The target was a beta-hydroxyacyl-ACP dehydratase from Micromonosporaceae, possibly represented here by a single domain. Enzymes of this family remove water from acyl-chain intermediates during fatty acid synthesis.

Target sequence: MTFASPLATPVTLLHSDGASVAARVRLDHGDPAFTGHYPGFPVLPGVLAVEYAGAALRAARPEGAWELRGIGNARFRRPIRPGDVLTIDLDLTEAGDGLAVRAKLATEDGPAADLRLDYADGRA

The binder was a minibinder of 89 residues.

Starting binder sequence: MRLKSVFEIRDKNGKVLKREETVFPITDLQHKIILLIAKAIKENGAKENAQSFGFDELEVDIISEDEIIFTGTRYIDGKKKILTLEVLN

Structure prediction before any mutation:
Amino acid sequence: MTFASPLATPVTLLHSDGASVAARVRLDHGDPAFTGHYPGFPVLPGVLAVEYAGAALRAARPEGAWELRGIGNARFRRPIRPGDVLTIDLDLTEAGDGLAVRAKLATEDGPAADLRLDYADGRA
Amino acid sequence: MRLKSVFEIRDKNGKVLKREETVFPITDLQHKIILLIAKAIKENGAKENAQSFGFDELEVDIISEDEIIFTGTRYIDGKKKILTLEVLN
């Protein structure tokens, strides 16, 4: 059992343009954070949400070495469970040398996370 | 670095009815994300996030970058359900 590799399945890009990214992934059943009535919610699903937002960014913008630098606002609205289809919508804004990202993640049951993330380009 | 998860159910008298503990490694990225989430929740939105997570109370203690504790508490049916997540070096 390990929490360390929740991103074994790559996200599927649905839409990508200069300011907008949409992606999807089916969450693997092997994640122990979602077992039982009281999984490691709220923190473990929150970490997964941030990691999948990062995966969607990297899939859409592979030319950058995006490094998470901050979380300005984090709202976790419902659990993310094994077997869920997670949809990921990013709004991208250039912020100096990096990106400000508004990430909205949802499952089939509705919104799961609304995040404001700050990424730097870690090249050099 | 490790994440320790402790879930308890206690009755009205404080007697432990159920306790589960899991300890597992976390990556450097996961550690960084946990710290950033802890800061964001502590700065604003602790009550709103508690309700969304199904807790009546959510406390975040950032003792250091390497020691962070989240405590979620729910009171239901005369019982107290407590989830403690702790980052340990």
């Amino acid at each position: 059992m390990t929490f360390a590799s929740p991103l074994a399945t790559p996200v599927t890009l649905l839409h990508s343009d200069g300011a907008s990214v949409a992606a999807r992934v089916r969450l693997d059943h092997g994640d122990p954070a979602f077992t039982g009535h009281y999984p490691g919610f709220p923190v473990l699903p929150g970490v997964l949400a941030v990691e999948y937002a990062g995966a969607a960014l990297r899939a859409a913008r592979p030319e950058g070495a995006w490094e998470l630098r901050g979380i300005g606002n984090a709202r976790f609205r419902r659990p993310i469970r094994p077997g869920d289809v997670l949809t990921i919508d990013l709004d991208l804004t250039e912020a100096g040398d990096g990106l400000a990202v508004r990430a909205k993640l949802a499952t089939e049951d509705g919104p799961a996370a609304d995040l404001r993330l700050d990424y730097a380009d870690g090249r050099a | 670095m490790r994440l320790k998860s402790v879930f308890e159910i206690r009755d009205k008298n404080g007697k432990v009815l159920k306790r589960e503990e899991t300890v597992f490694p976390i990556t450097d990225l996961q550690h960084k994300i946990i710290l950033l989430i802890a800061k964001a929740i502590k700065e604003n939105g602790a009550k709103e996030n508690a309700q969304s997570f199904g807790f009546d109370e959510l406390e975040v203690d950032i003792i250091s970058e390497d020691e962070i504790i989240f405590t979620g508490t729910r009171y239901i049916d005369g019982k107290k359900k407590i989830l403690t997540l702790e980052v340990l070096n």

The site on the target combined a loop running through Tyr38, Gly40 and Phe41, a helix carrying Val43, Leu44, Val47 and Val50, and a strand from Leu68 to Phe76 that led into Arg77. Phe3, near the target's amino terminus, lay at one edge. Most of this surface was nonpolar, with Arg75 supplying positive charge. In the starting model, the binder's helix 1 lay against the target's helix and strand, its helix 2 reached Arg75 and Phe76, and its strands covered Phe3, Gly40 and Val43. Nothing here was measured in the laboratory: the structures and the effects on binding are all computational predictions.

The first mutant carried Ser5Pro, in strand 1 of the binder. With this change, the predicted hold of the binder on the target was essentially unchanged. Ser5 had no steady contact with the target, and neither did Pro5, which probably explains the small effect. The starting design remained the current lead.

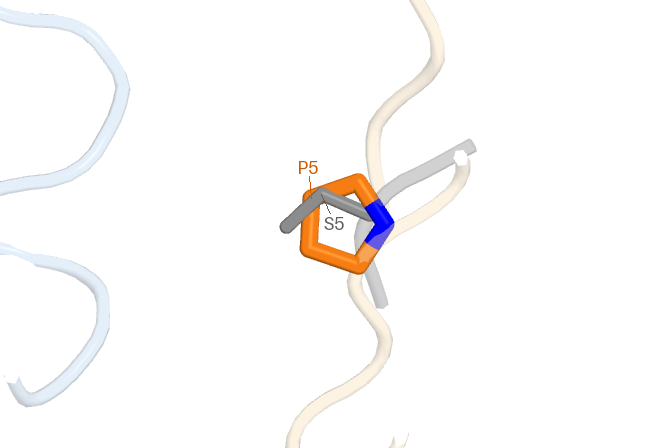
Close-up of Ser5Pro, with the old side chain in gray, the new one in orange and the target's residues in blue, although none is close enough to be drawn. Throughout, dashed lines are the polar contacts of just the one model drawn; the text goes by what most predictions agree on, which may be fewer bonds.

The next change was Lys32Trp, in helix 1. For this mutant, the predicted binding affinity declined. Lys32 hydrogen-bonded through its side chain to the backbone of target Leu68, and Trp32 kept a bond of that kind, so its loss cannot be the cause. Elsewhere, binder residues Phe24 and Gln30 lost their packing against target Phe3, while Phe70 gained contact with target Phe41. These contacts do not settle why the mutant fared worse, and Lys32 was retained.

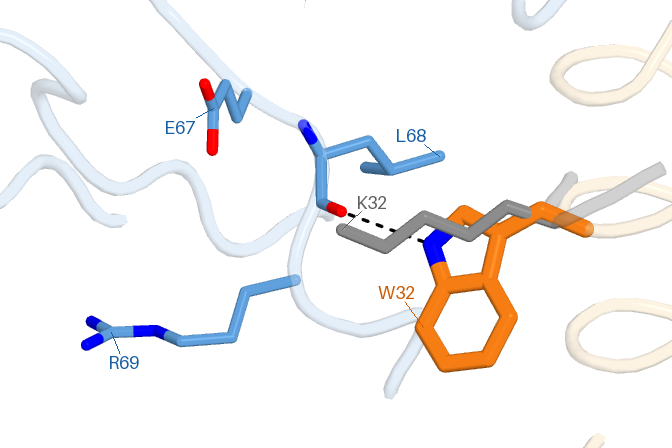
Close-up of Lys32Trp beside target residues Glu67, Leu68 and Arg69.

Lys81Tyr followed, in strand 5. With this change in place, the current lead was predicted to be outperformed as a binder of the target. Lys81 had made no steady contact, whereas Tyr81 packed against target Phe41. Nearby, binder Phe7 also reached Phe41, Glu20 packed against target Tyr38, and Thr22 hydrogen-bonded to Tyr38. The salt bridge between binder Glu48 and target Arg75 was lost. A likely reason for the gain is that an aromatic ring suits Phe41 better than a charged lysine does. The Lys81Tyr mutant became the current lead.

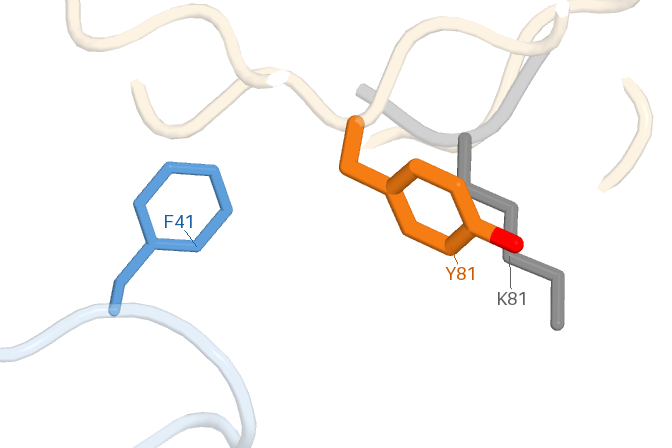
Close-up of Lys81Tyr with target residue Phe41, the old binder laid onto the new pose.

Phe70Ala then altered strand 4 of that lead. With this change, the hold of the binder on the target was predicted to loosen greatly. Phe70 had packed against target Phe41 and Val43; Ala70 had no steady contact, and the whole pose shifted. Binder Ile37 lost its packing on target Gly46 and Val47, and Thr22 lost its bond to Tyr38. The small alanine side chain probably left too little nonpolar surface to cover Phe41 and Val43. Phe70 stayed.

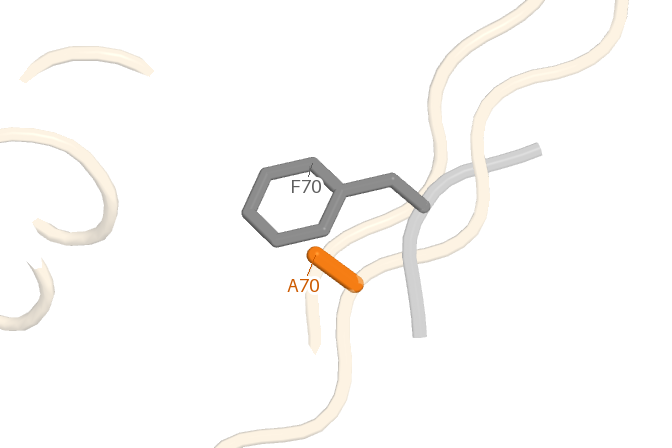
Close-up of Phe70Ala, the old binder laid onto the new pose, with no target residue close enough to be drawn.

Glu20Asp shortened an acidic side chain in strand 2. For this mutant, the predicted binding affinity held steady. Both Glu20 and Asp20 packed against target Tyr38, and both carry a negative charge, which may be why the swap mattered little. Binder Ser52 lost its packing on target Arg77, without a visible penalty. The current lead was left as it was.

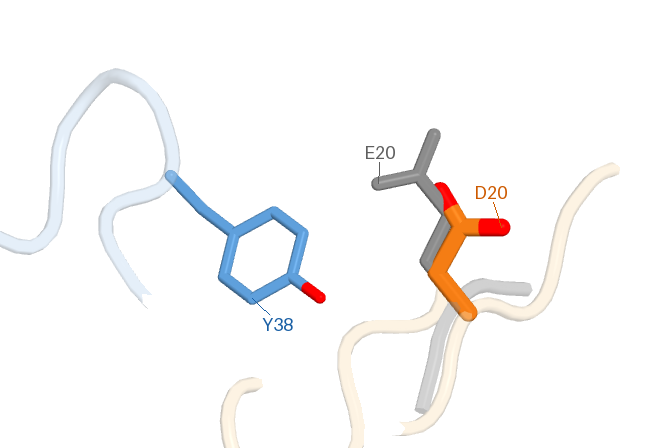
Close-up of Glu20Asp with target residue Tyr38.

Phe7Tyr, in strand 1, added a hydroxyl group to an aromatic ring. Set against this mutant, the current lead was predicted to be the better binder of the target by a wide margin. Phe7 had packed on target Tyr38 and Phe41, but Tyr7 made only a marginal contact with Pro39. Glu20 and Thr22 also lost their contacts with Tyr38, although the salt bridge between Glu48 and Arg75 returned. The lost packing against Tyr38 and Phe41 is the most plausible cause, and Phe7 was kept.

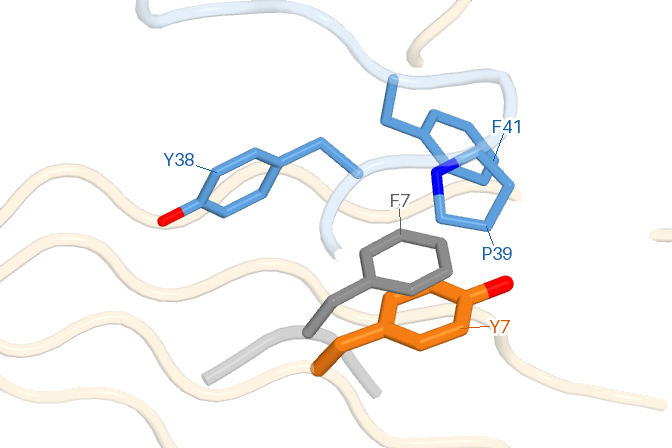
Close-up of Phe7Tyr with target residues Tyr38, Pro39 and Phe41.

Ile37Phe enlarged a nonpolar side chain in helix 1. With this change, the predicted hold of the binder on the target loosened. Ile37 had packed against target Gly46, Val47, Val50 and Phe76; Phe37 kept all four and added Ile71 and Ala74. The salt bridge from Glu48 to Arg75 also formed, while Ile34 lost contact with Val47 and Ser52 with Arg77. More contacts therefore did not bring a better prediction, perhaps because the larger ring was crowded there. Ile37 remained in the current lead.

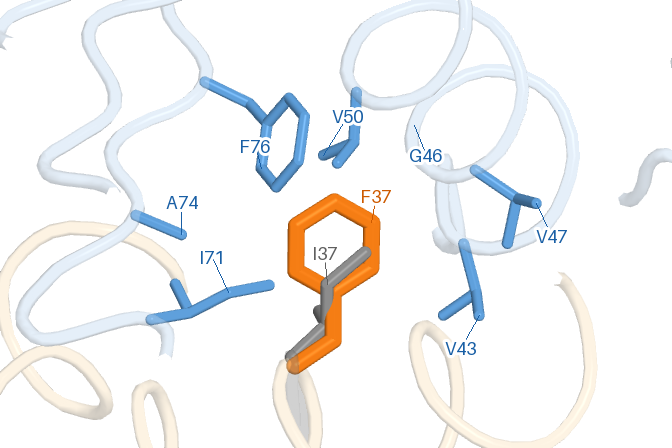
Close-up of Ile37Phe with target residues Val43, Gly46, Val47, Val50, Ile71, Ala74 and Phe76.

Phe70Asp returned to strand 4, this time with a charged side chain. For this mutant, the binding affinity was predicted to decline severely. Asp70 made no steady contact in place of the packing on Phe41 and Val43, and the pose shifted again. Phe7 moved from Tyr38 and Phe41 to Pro39, and Glu20 lost Tyr38. A short, negatively charged group is poorly suited to a nonpolar patch, which probably explains the result. Phe70 was again retained.

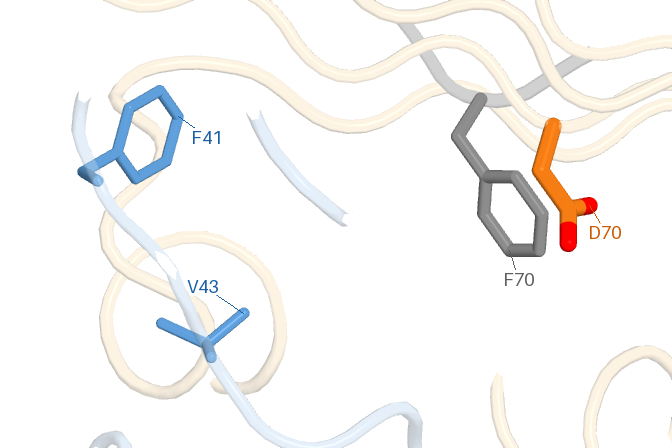
Close-up of Phe70Asp with target residues Phe41 and Val43.

Phe7Val replaced the strand 1 ring with a smaller nonpolar side chain. Compared with this mutant, the current lead was predicted to remain much the better binder of the target. Val7 packed on target His37 instead of Tyr38 and Phe41, and the pose shifted. Glu20 and Thr22 lost their contacts with Tyr38, and Phe24 lost Leu44. As with Phe7Tyr, the likely cause is the loss of packing on Tyr38 and Phe41. The lead kept Phe7.

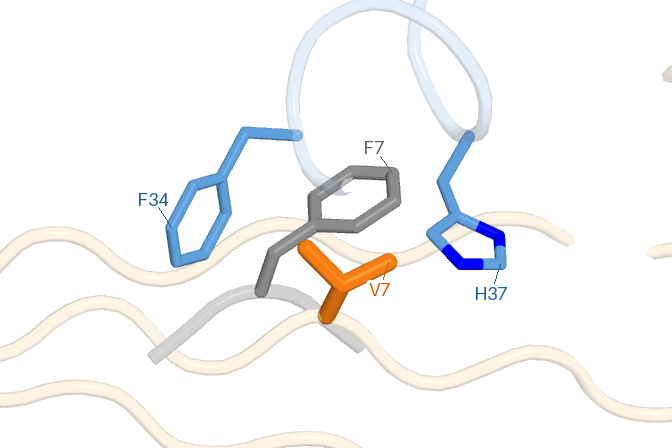
Close-up of Phe7Val with target residues Phe34 and His37, the old binder laid onto the new pose.

Phe53Trp changed one aromatic residue for another in helix 2. With this change, the hold of the binder on the target was predicted to tighten. Phe53 had packed on target Gly40, Pro42 and Phe76. Trp53 packed on Phe41, Pro42 and Val43, and its side chain hydrogen-bonded to the backbone of Phe76. Ser5 also gained a bond to the backbone of Gly36, and the Glu48 salt bridge with Arg75 was restored, while Ile37 lost Gly46. Tryptophan can pair a broad nonpolar surface with a hydrogen bond, which phenylalanine's side chain cannot, and this probably helped. The mutant, carrying both Lys81Tyr and Phe53Trp, became the current lead.

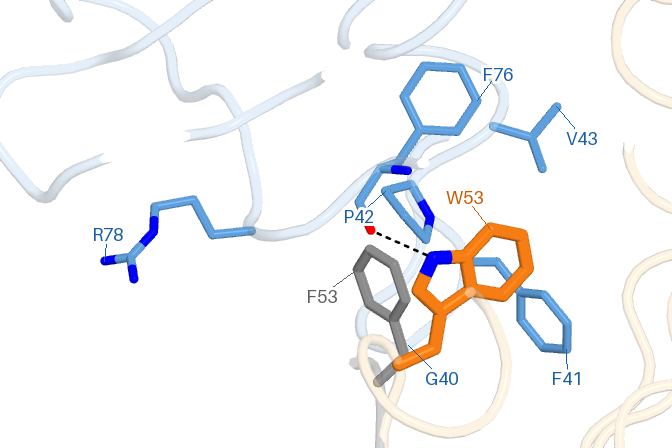
Close-up of Phe53Trp with target residues Gly40, Phe41, Pro42, Val43, Phe76 and Arg78.

Glu48Pro removed an acidic side chain from helix 2. For this mutant, the predicted binding affinity was about the same. Glu48 had packed on target Arg75 and formed a salt bridge with it. Pro48 lost the salt bridge but still packed on Arg75, and its backbone hydrogen-bonded to that residue; neighboring Asn49 packed there too. These replacement contacts may have offset the lost charge pairing. The current lead did not change.

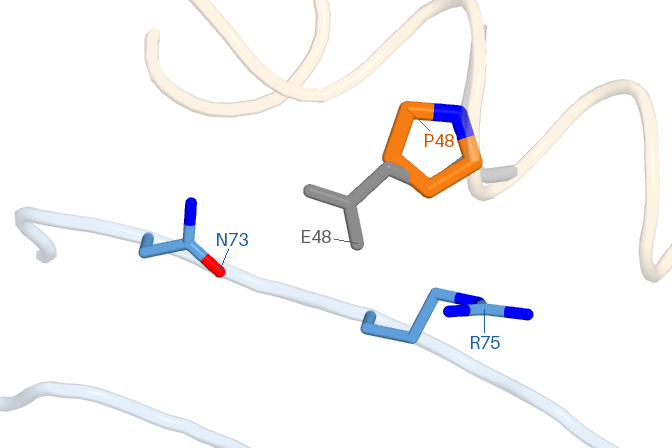
Close-up of Glu48Pro with target residues Asn73 and Arg75.

Phe70Tyr kept the ring in strand 4 but added a hydroxyl group. Against this mutant, the current lead was predicted to be by far the better binder of the target. Tyr70 still packed on Phe41 and Val43, yet the pose shifted. Phe7 lost Phe41, Glu20 lost Tyr38, and Ser5 lost its bond to Gly36, although Leu85 gained Phe41 and Val43. The added polar group may have been unwelcome in nonpolar surroundings. Phe70 was kept.

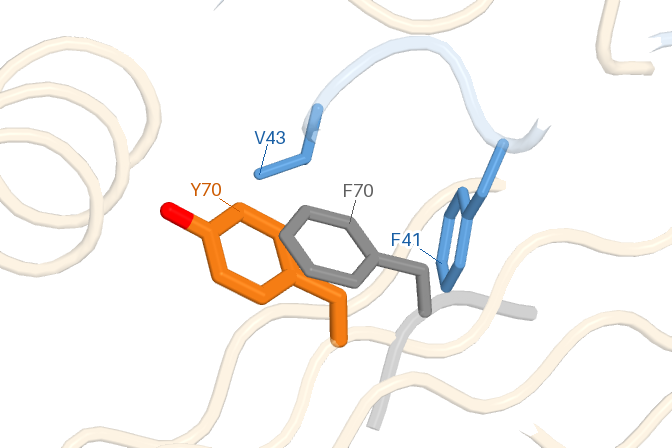
Close-up of Phe70Tyr with target residues Phe41 and Val43, the old binder laid onto the new pose.

Pro25Ser came next, in strand 2. With this change, the hold of the binder on the target was predicted to stay about the same. Neither Pro25 nor Ser25 had a steady contact with the target, consistent with a small effect. Ile34 lost its packing on target Leu44. The lead retained Pro25.

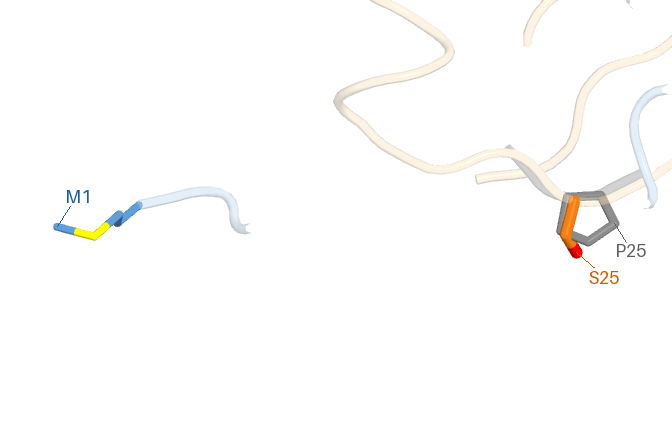
Close-up of Pro25Ser with target residue Met1.

Pro25Met placed a longer side chain at the same position. For this mutant, the predicted binding affinity again held steady. Met25 formed a backbone-to-backbone hydrogen bond with target Ala4, but Ser5 lost its bond to Gly36, Phe24 lost Thr35, and Ile34 lost Leu44. The gain and losses may have roughly balanced. Pro25 stayed in the lead.

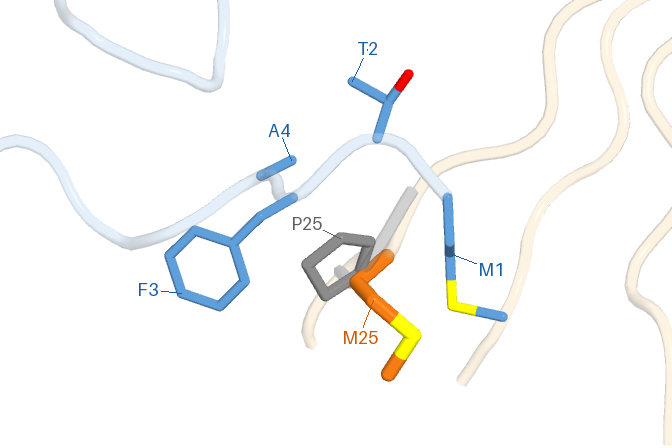
Close-up of Pro25Met with target residues Met1, Thr2, Phe3 and Ala4.

Asp28Glu lengthened an acidic side chain in helix 1. With this change, the current lead was predicted to be matched as a binder of the target. Asp28 had packed on target Phe3, whereas Glu28 had no steady contact. Thr27 gained Ala4 and Thr22 lost Gly36. The contact with Phe3 was apparently dispensable here, and the lead was unchanged.

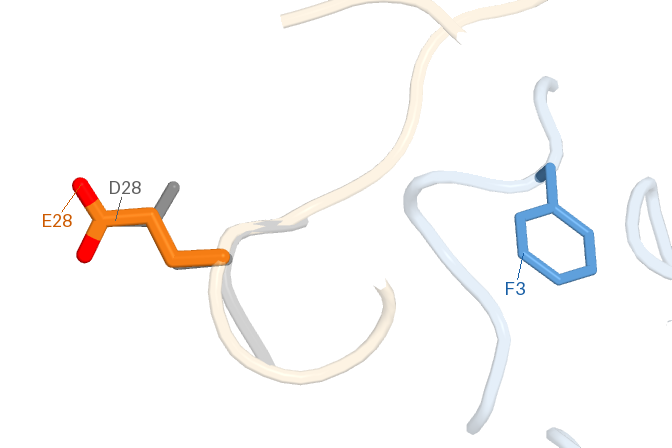
Close-up of Asp28Glu with target residue Phe3.

Ile37Phe was then examined again, now in the lead containing Trp53. With this change, the predicted hold of the binder on the target loosened greatly. Ile37 had packed on Val47, Val50 and Phe76; Phe37 kept Phe76 but exchanged the two valines for Val43 and Ala74. Phe24 and Gln30 gained Phe3, while Ser5 lost its bond to Gly36. As before, the larger ring may have fitted poorly. Ile37 was retained.

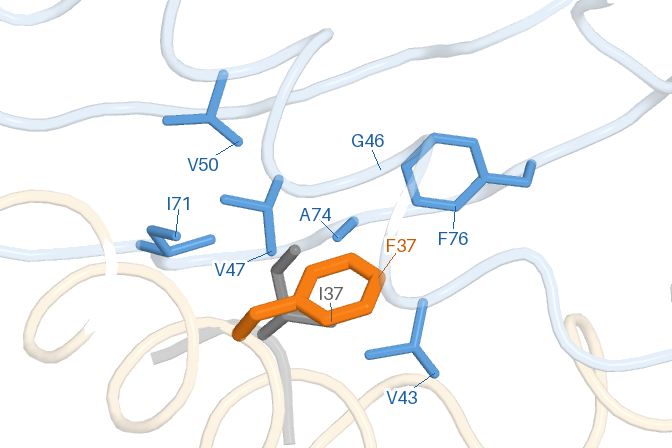
Close-up of Ile37Phe in the later lead, with target residues Val43, Gly46, Val47, Val50, Ile71, Ala74 and Phe76.

The best design overall was therefore the starting binder with Lys81Tyr and Phe53Trp, predicted to bind far better than the start.

Final binder sequence: MRLKSVFEIRDKNGKVLKREETVFPITDLQHKIILLIAKAIKENGAKENAQSWGFDELEVDIISEDEIIFTGTRYIDGKKYILTLEVLN

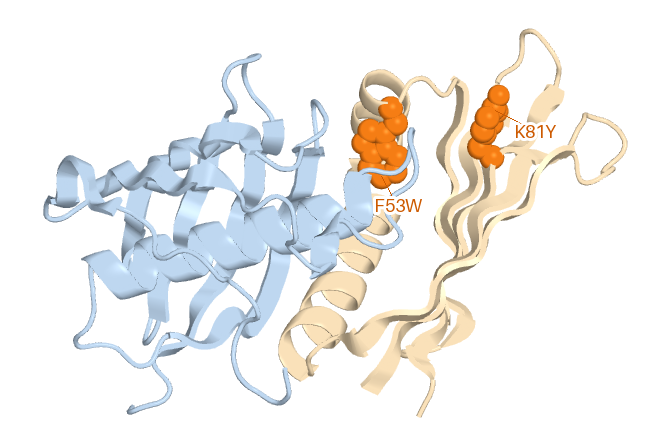
The whole final complex, with the target in pale blue, the binder in pale orange and the side chains that differ from the start as orange spheres.

The predictions favored a binder that covers the target's Tyr38, Phe41 and Val43 with well-placed aromatic side chains. Phenylalanine was preferred at binder positions 7 and 70: tyrosine and valine failed to hold the same contacts at position 7, while alanine, aspartate and even tyrosine were strongly disfavored at position 70. Tyrosine at position 81 added contact with Phe41, and tryptophan at position 53 combined nonpolar packing with a hydrogen bond to the backbone of Phe76. Against the target's helix, position 37 favored isoleucine over the bulkier phenylalanine in both leads tested. Lysine was preferred to tryptophan at position 32, for reasons the contacts leave open.

Positions 5, 20, 25, 28 and 48 tolerated the particular changes tried, so they appear less decisive, though other substitutions might behave differently. The salt bridge to Arg75 was not essential in these predictions. The main things to avoid were a charged or shortened side chain at position 70, the loss of the ring packing at position 7, and the assumption that a larger side chain or a longer list of contacts must improve the predicted binding.